# Fitting a minibinder to a Leptolyngbyaceae restriction endonuclease

This site asks a binder to do two kinds of chemistry at once: satisfy the backbone hydrogen bonds of a β-strand edge, and cover hydrophobic side chains that have charged residues close by. It belongs to a restriction endonuclease from Leptolyngbyaceae, possibly a single domain of the enzyme. All structures and binding effects here come from computation, not measurement.

Target sequence: MSNLLQAIQTVVRCQVLDITGFYRSRNKINAVGDALEAFIKDIFSDSLYESDVSKKHEIYENVFSYFGNQNNPPDLMLINGDAIEVKKIESENSQIALNSSYPSAKLFSNSLMITQACRQCENWYEKDIIYVIGSINKSTNQLSTLWFVYGDCYAASKEIYERVRTTIASGVNLIPDVEFSQTKELGRVNKVDPLGITHLRIRGMWHIEHPNKVFNYLEDV

Starting binder, 65 residues: DKSLFRLSGSEEKPFVVKLSPSEDGKRLTPYVKIFYDDDEENKEVAREIYRELKEIVEEVRKERR

The predicted pose of the binder on its target:
Amino acid sequence: MSNLLQAIQTVVRCQVLDITGFYRSRNKINAVGDALEAFIKDIFSDSLYESDVSKKHEIYENVFSYFGNQNNPPDLMLINGDAIEVKKIESENSQIALNSSYPSAKLFSNSLMITQACRQCENWYEKDIIYVIGSINKSTNQLSTLWFVYGDCYAASKEIYERVRTTIASGVNLIPDVEFSQTKELGRVNKVDPLGITHLRIRGMWHIEHPNKVFNYLEDV
Amino acid sequence: DKSLFRLSGSEEKPFVVKLSPSEDGKRLTPYVKIFYDDDEENKEVAREIYRELKEIVEEVRKERR
Repeated sequence: MSNLLQAIQTVVRCQVLDITGFYRSRNKINAVGDALEAFIKDIFSDSLYESDVSKKHEIYENVFSYFGNQNNPPDLMLINGDAIEVKKIESENSQIALNSSYPSAKLFSNSLMITQACRQCENWYEKDIIYVIGSINKSTNQLSTLWFVYGDCYAASKEIYERVRTTIASGVNLIPDVEFSQTKELGRVNKVDPLGITHLRIRGMWHIEHPNKVFNYLEDV
Repeated sequence: DKSLFRLSGSEEKPFVVKLSPSEDGKRLTPYVKIFYDDDEENKEVAREIYRELKEIVEEVRKERR
């Protein structure tokens, strides 16, 4: 079974730092973020040097239970294993945008932040989530750092974030003379105007500090 | 307190891993960072994980020579 330690071993042994160039020639992937996600898939599946697309996808089907979308965590799930979230960033000092999903210490199948497909991709209730954060040098398109951080070392418990979300939602519900809809977002306020034709969606744009900043007090082994 | 950013309860994952380019620029070299912890159960889990990751680090260091 693939795991983080096996993936690290694969990364350590490979001589691929120009991931954009590597995937452009082999898989015709031009976007840096897409190349990083492909790289992470390949190191967790031990398929980095498989050039046959059909064979690679067969390997993926035996390793991963879920491939995600841009709007919902996670990006990947290992069959009976960890969930994986991949973030690309150009600066090791910039905050990481998580968009409408606050960070997770653990991932739960009943979470409002995941898709129904993710919920149903295998029989599960709770998974660890690995945040994989790749810093890409803009001028060389090479990996400058690659962090693997478990969510329980990086995120607070969901209650910490839910109290913020709940407080905002409660405040939104105090708005008079409007209609409300159920939503997975922070709020949805309908019929704001007298004609009932203007509606507002309220979405969170969550950010988390970069691991270089968060873990700078930890010494290398 | 070196465990300052350990906000939730998985005692089995007392580490983070950072990889950076080697001196020759040809591969990524792993650097393991471990939370210090006074709990003996957590210390033993950390030691086991540290030992496994240390083998990877030492292997890479030998290959860099």

The binder's first strand pairs with target L146 and F148, its second strand meets the target's tail around V221, and its helix lies against target L5, V12 and R13. Each variant is built on the running best and compared with it. Mutations are always in the binder, and target residues are labelled as such.

## 1. L4V, F5I, G25M and E63W

Helix residue E63 forms a salt bridge with target R13. In the loops, G25 grazes target L17, while L4 and F5 make no lasting contact.

The complex with this variant is predicted to bind less tightly than the running best, and no reliable pose emerges. Tryptophan cannot keep the salt bridge, which may contribute.

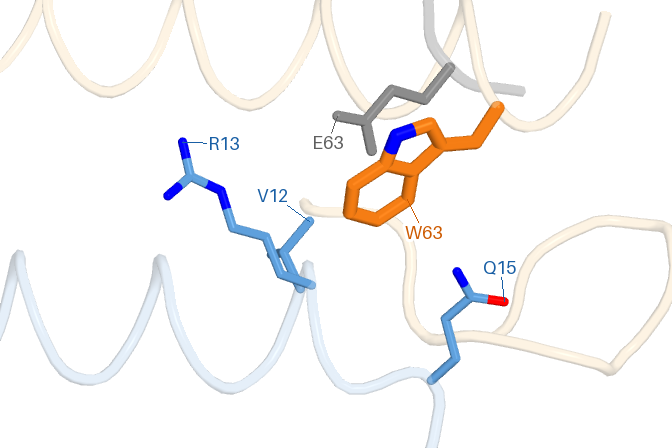
E63W near target V12, R13 and Q15, with the old side chain gray, the new one orange and target residues blue. Each close-up shows one of several predicted models, with close polar atoms joined by dashes; the text goes by what most predictions agree on, which may be fewer bonds.

## 2. K26N, I56L and E59R

Loop residue K26 brushes target C14 through L17. On the helix, I56 packs against target V12 and E59 pairs with target R13.

Basically, these mutations push predicted binding downward, leaving the pose uncertain. E59R is a plausible cause, since it replaces an attraction to arginine with a repulsion.

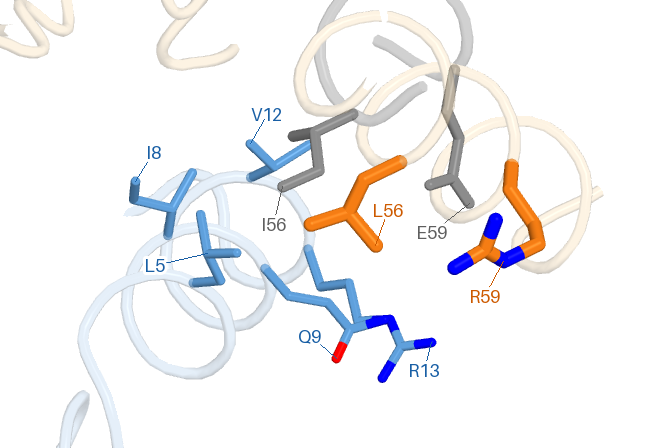
I56L and E59R near target Q9, V12 and R13.

## 3. P21E

P21, on the first strand, rests against target S144.

The P21E variant is expected to bind the target worse and has no dependable pose. This spot may suit a compact side chain better than a long, charged one.

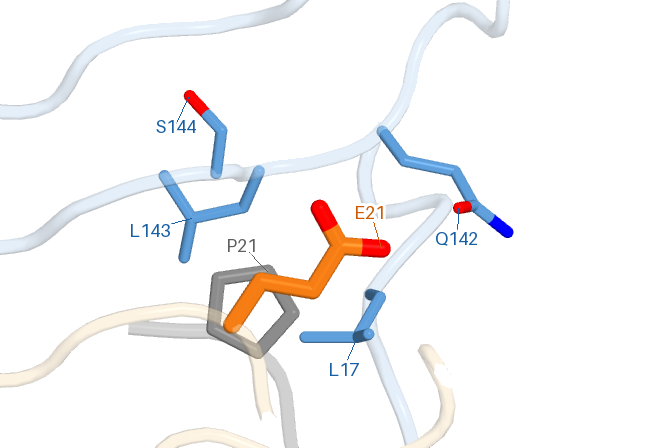
P21E near target Q142, L143 and S144.

## 4. L7V, V17Y, P21A and I34T

On the first strand, V17 touches target I8 and bonds to the backbone of target F148, while P21 meets target S144. In the loops, L7 skims target Y154 and I34 packs against target V221.

The modelled complex binds more tightly than the running best, and all four mutations are carried forward.

Y17 keeps the backbone bond and spreads across target L4, L5, I8 and F148. A21 adds a backbone hydrogen bond with target S144, plausibly because alanine has the amide hydrogen that proline lacks. V7 and T34 make little contact. Elsewhere, binder L28 gains a hydrogen bond to target Q15, and binder K18 loses one to target N212. Wider hydrophobic cover and longer strand pairing probably help, though neither is tested alone.

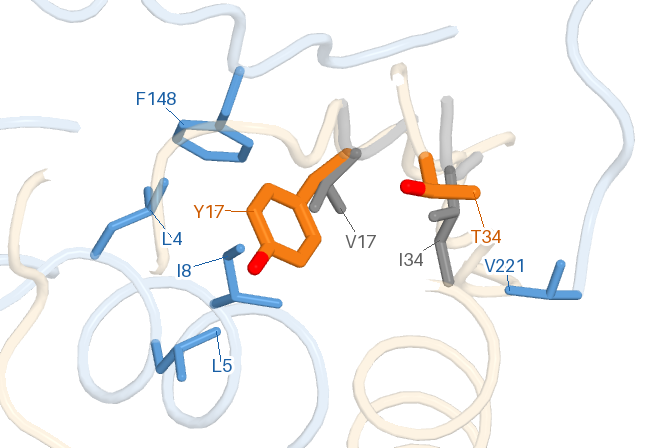
V17Y and I34T with target L4, L5, I8, F148 and V221.

## 5. V60I

Helix residue V60 lies against target R13.

Basically, V60I pushes computed binding sharply downward, and the pose becomes unreliable. Isoleucine adds just one carbon, which suggests there is little spare room here.

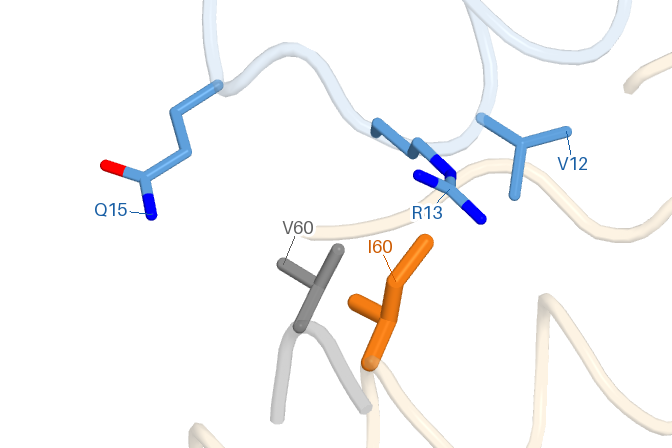
V60I near target V12, R13 and Q15.

## 6. V16I

V16, on the first strand, sits against target W147, V149 and F215.

The V16I variant is predicted to bind the target far better and becomes the running best.

I16 keeps the same three partners, and binder D37 now touches target L218. The extra carbon probably fills this hydrophobic patch more completely while preserving the β-branching that favors strands. The same substitution thus has opposite effects at positions 16 and 60.

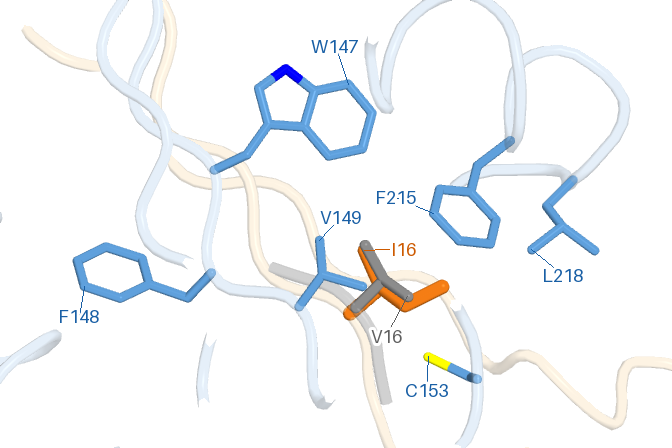
V16I near target W147, V149 and F215.

## 7. S10Y, S20H and A46D

Loop residue S10 hydrogen-bonds to target D128, strand residue S20 grazes target S144 and T145, and helix residue A46 packs against target V221.

The computed complex binds much less tightly than the running best, with no settled pose. Tyrosine may disrupt serine's hydrogen bond, and aspartate puts charge beside a hydrophobic valine.

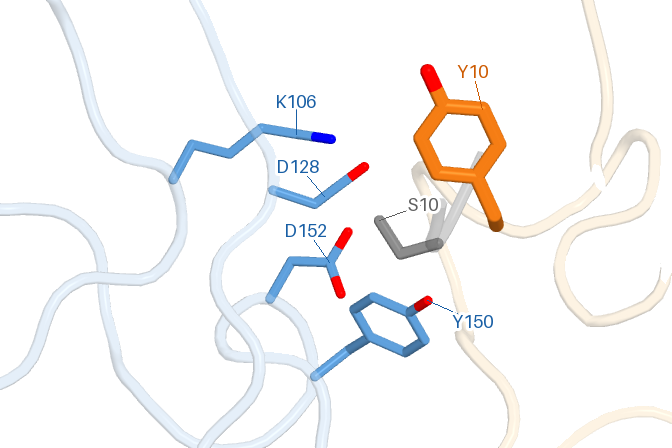
S10Y near target K106, D128, Y150 and D152.

## 8. F5V, L19Q, K43H and A46K

Strand residue L19 packs against target V11, L146 and F148 and bonds to the backbone of target L146. A46 contacts target V221, K43 only skims it, and F5 has no steady partner.

Basically, this set pushes predicted binding far downward, and no convincing pose remains. A polar glutamine among three hydrophobic residues is a likely cause, although K46 could also hurt.

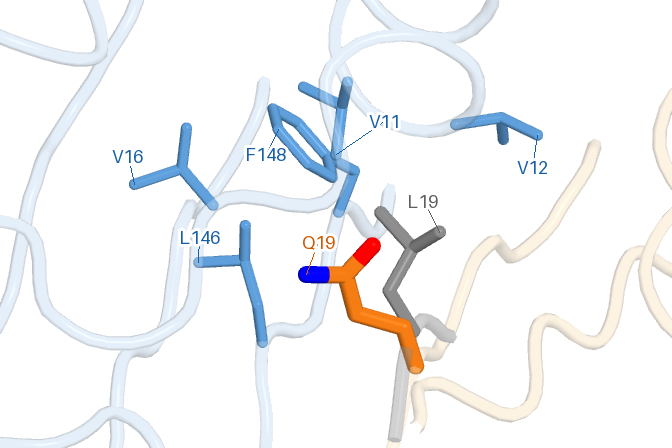
L19Q near target V11, L146 and F148.

## 9. F5Y, S8D and R47Q

Loop residues F5 and S8 have no stable contacts, while helix residue R47 lies against target V221.

This variant is expected to bind the target much worse and lacks a reliable pose. The shorter glutamine might cover the valine less well, but the contacts offer no clear explanation.

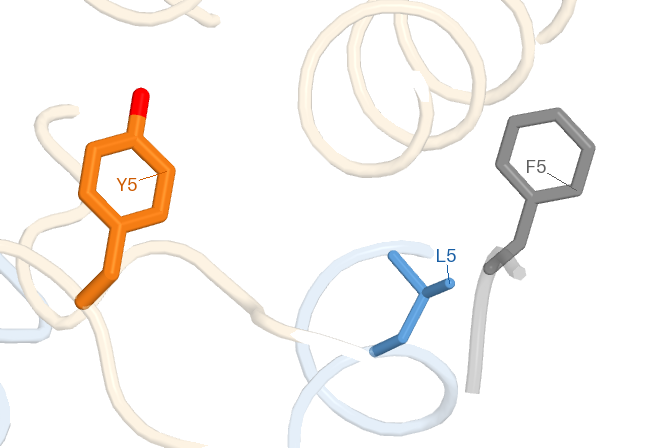
F5Y near target L5, with the variant laid onto the earlier design's pose.

## 10. F5Y, F15Y, L53Y and I56V

On the helix, L53 packs against target I8 and Q9, and I56 against target Q9, V12 and R13. F15 brushes target F148, and F5 has no regular partner.

The complex is predicted to bind far less tightly than the running best, with its pose unresolved. Enlarging one helix side chain while shrinking its neighbor may spoil the fit between the helices.

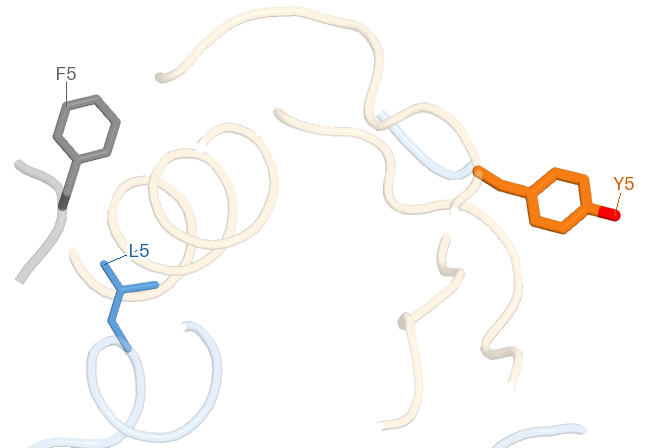
F5Y and target L5, with the variant overlaid on the earlier design's pose.

## 11. K18W, R27K, Y31F and E52D

On the strands, K18 lies against target W147 and Y31 against target D220. R27 lightly touches target Q15 and L17, and E52 grazes target Q9.

Basically, these mutations push modelled binding steeply downward, with no trustworthy pose. Three are conservative, so suspicion falls on the bulky tryptophan, though its effect is not isolated.

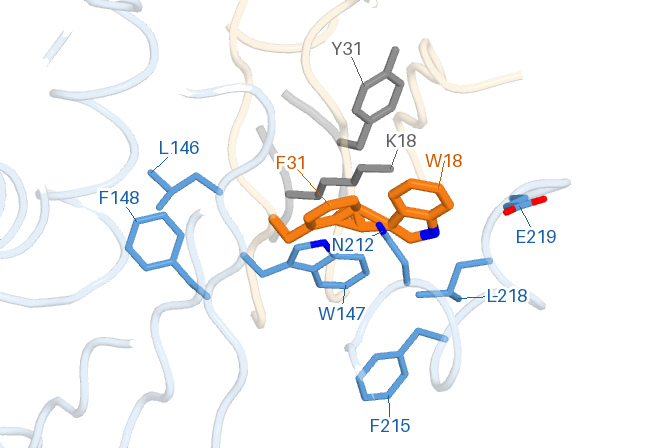
K18W and Y31F near target W147, N212, F215 and L218.

## 12. F5I, K18S and V32T

V32, on the second strand, both packs against target V221 and bonds to its backbone. K18 contacts target W147, and F5 makes no lasting contact.

This variant is computed to bind the target far worse, and its placement is uncertain. Serine lacks lysine's long aliphatic stem and threonine brings a hydroxyl to a hydrophobic contact, so either could weaken packing.

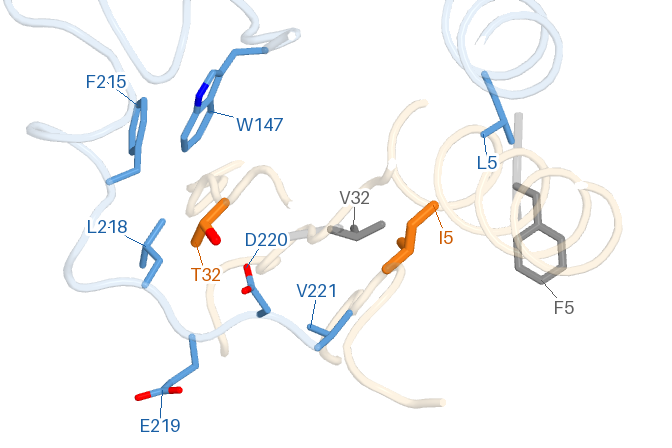
F5I and V32T with target L5, D220 and V221, the variant laid onto the earlier design's pose.

## 13. K18R, L19D and A46K

K18 rests on target W147, L19 on target V11, L146 and F148, and A46 on target V221.

The modelled complex binds much less tightly than the running best and finds no dependable pose. Burying aspartate at position 19 is probably costly, echoing L19Q, but both variants also carry A46K.

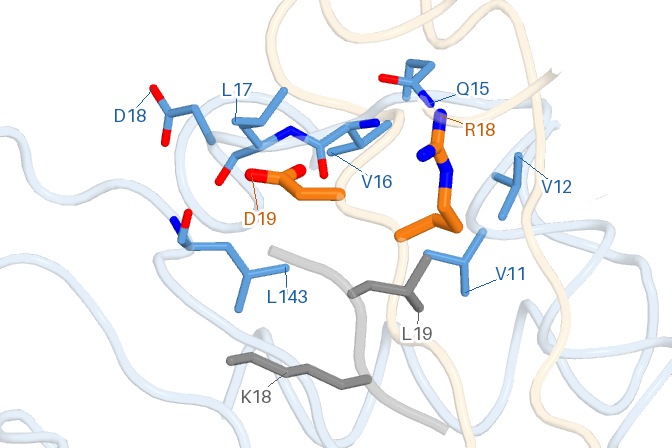
L19D and K18R with target V11, V12 and L143, the variant laid onto the earlier design's pose.

## 14. R6A, K18H and K43L

Loop residue R6 has no steady partner, K18 packs against target W147, and K43 just reaches target V221.

Basically, this combination pushes predicted binding far downward, leaving no clear pose. Every K18 replacement so far appears in a weaker variant. Lysine's slender, flexible chain may suit the tryptophan, but other mutations always accompany its removal.

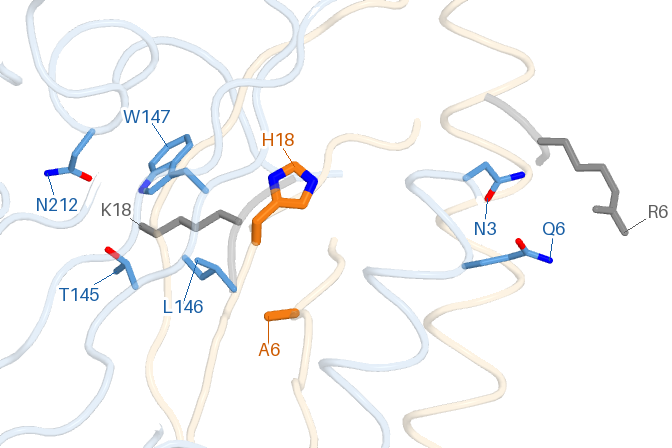
K18H and R6A with target N3, W147 and N212, the variant laid onto the earlier design's pose.

## 15. S8K, G9S and K26W

All three sit in loops. K26 skims target Q15 and L17, while S8 and G9 have no stable contacts.

This variant is expected to bind the target much worse.

K8 and S9 find no steady partners, but W26 packs against target V11, L17, L143, T145 and L146. The pose shifts, and binder L28 loses its hydrogen bond to target Q15 and its packing on target L17 and L143. Binder Y31 gains contacts with target W147 and L218. The tryptophan seems to compete with L28 for one patch, displacing a better arrangement.

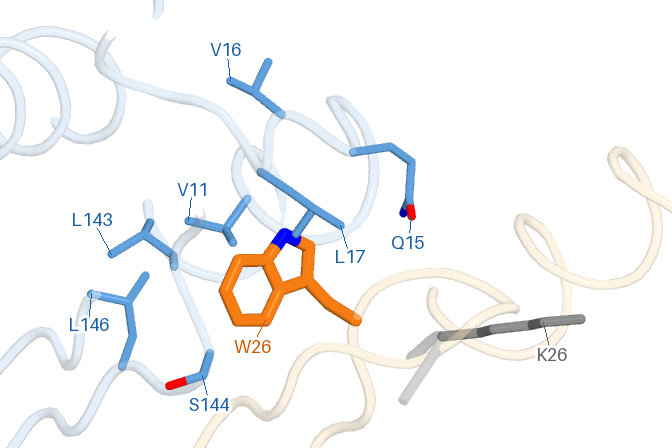
K26W near target V11, L17, L143 and L146, with the old binder laid onto the new pose.

## 16. D1S, R27W and I56M

D1 has no lasting contact, loop residue R27 grazes target Q15 and L17, and helix residue I56 packs against target Q9, V12 and R13.

The complex is predicted to bind more tightly than the running best, so these mutations are kept.

W27 packs against target Q15, and S1 brushes target S2 and N3. M56 keeps target Q9 and R13 but leaves target V12. Binder F35 and Y50 gain contacts with target L218 and V221 respectively, while binder D37 loses its contact with target L218. Tryptophan's broad face and methionine's flexibility may both improve the fit, but their shares cannot be separated.

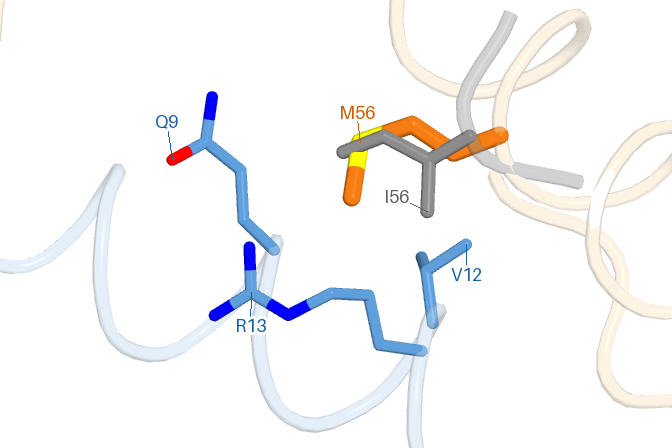
I56M near target Q9, V12 and R13.

## 17. S3F, Y36R and R65Q

Loop residue Y36 hydrogen-bonds to the backbone of target Y217 and packs against target Y217 and E219. S3 and R65 have no regular partners.

Basically, these mutations push computed binding sharply downward, with no reliable pose. Losing the tyrosine's ring and hydroxyl is the likeliest cause, even though arginine could in principle pair with the target's glutamate.

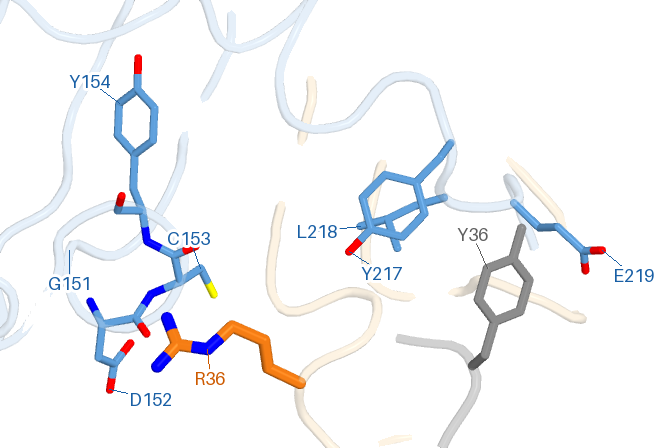
Y36R near target Y217, L218 and E219, with the variant laid onto the earlier design's pose.

## What this target wants

The best design overall is variant 16, which carries D1S, L7V, V16I, V17Y, P21A, R27W, I34T and I56M. It is predicted to bind far better than the start, with a confidently modelled interface.

Final binder: SKSLFRVSGSEEKPFIYKLSASEDGKWLTPYVKTFYDDDEENKEVAREIYRELKEMVEEVRKERR

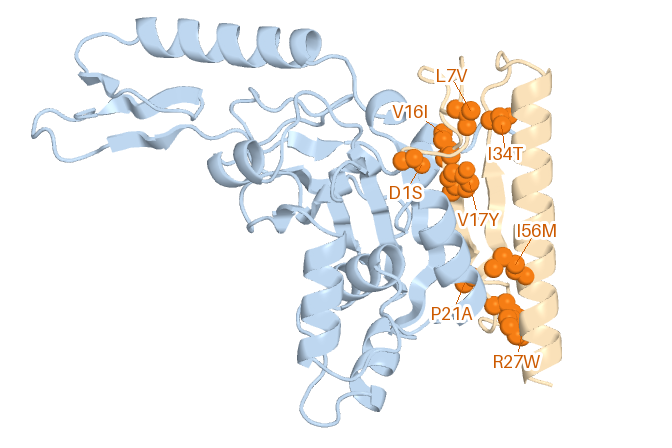
The final complex, with the target pale blue, the binder pale orange and side chains that differ from the start as orange spheres.

The predictions favor a first strand that pairs with target S144, L146 and F148 and covers the hydrophobic patches alongside. Isoleucine at binder position 16, against target W147, V149 and F215, has the clearest support. Evidence from combined mutations also points to an aromatic ring at 17, lysine at 18, leucine at 19 and a small residue with a free backbone amide at 21.

Around the target's tail, the models favor hydrophobic V32, A46 and Y50 against target V221, a salt bridge from K33 to target D220, and Y36 against target Y217. On the other flank, W27 and L28 cover target Q15, L17 and L143, while L53, M56, V57 and V60 present aliphatic side chains to the target's helix.

The predictions argue most directly against glutamate at binder position 21 and isoleucine at 60. More tentatively, they disfavor polar residues at 19, charge at 46, losing the acidic residues facing target R13, and a bulky residue at 26 that displaces L28.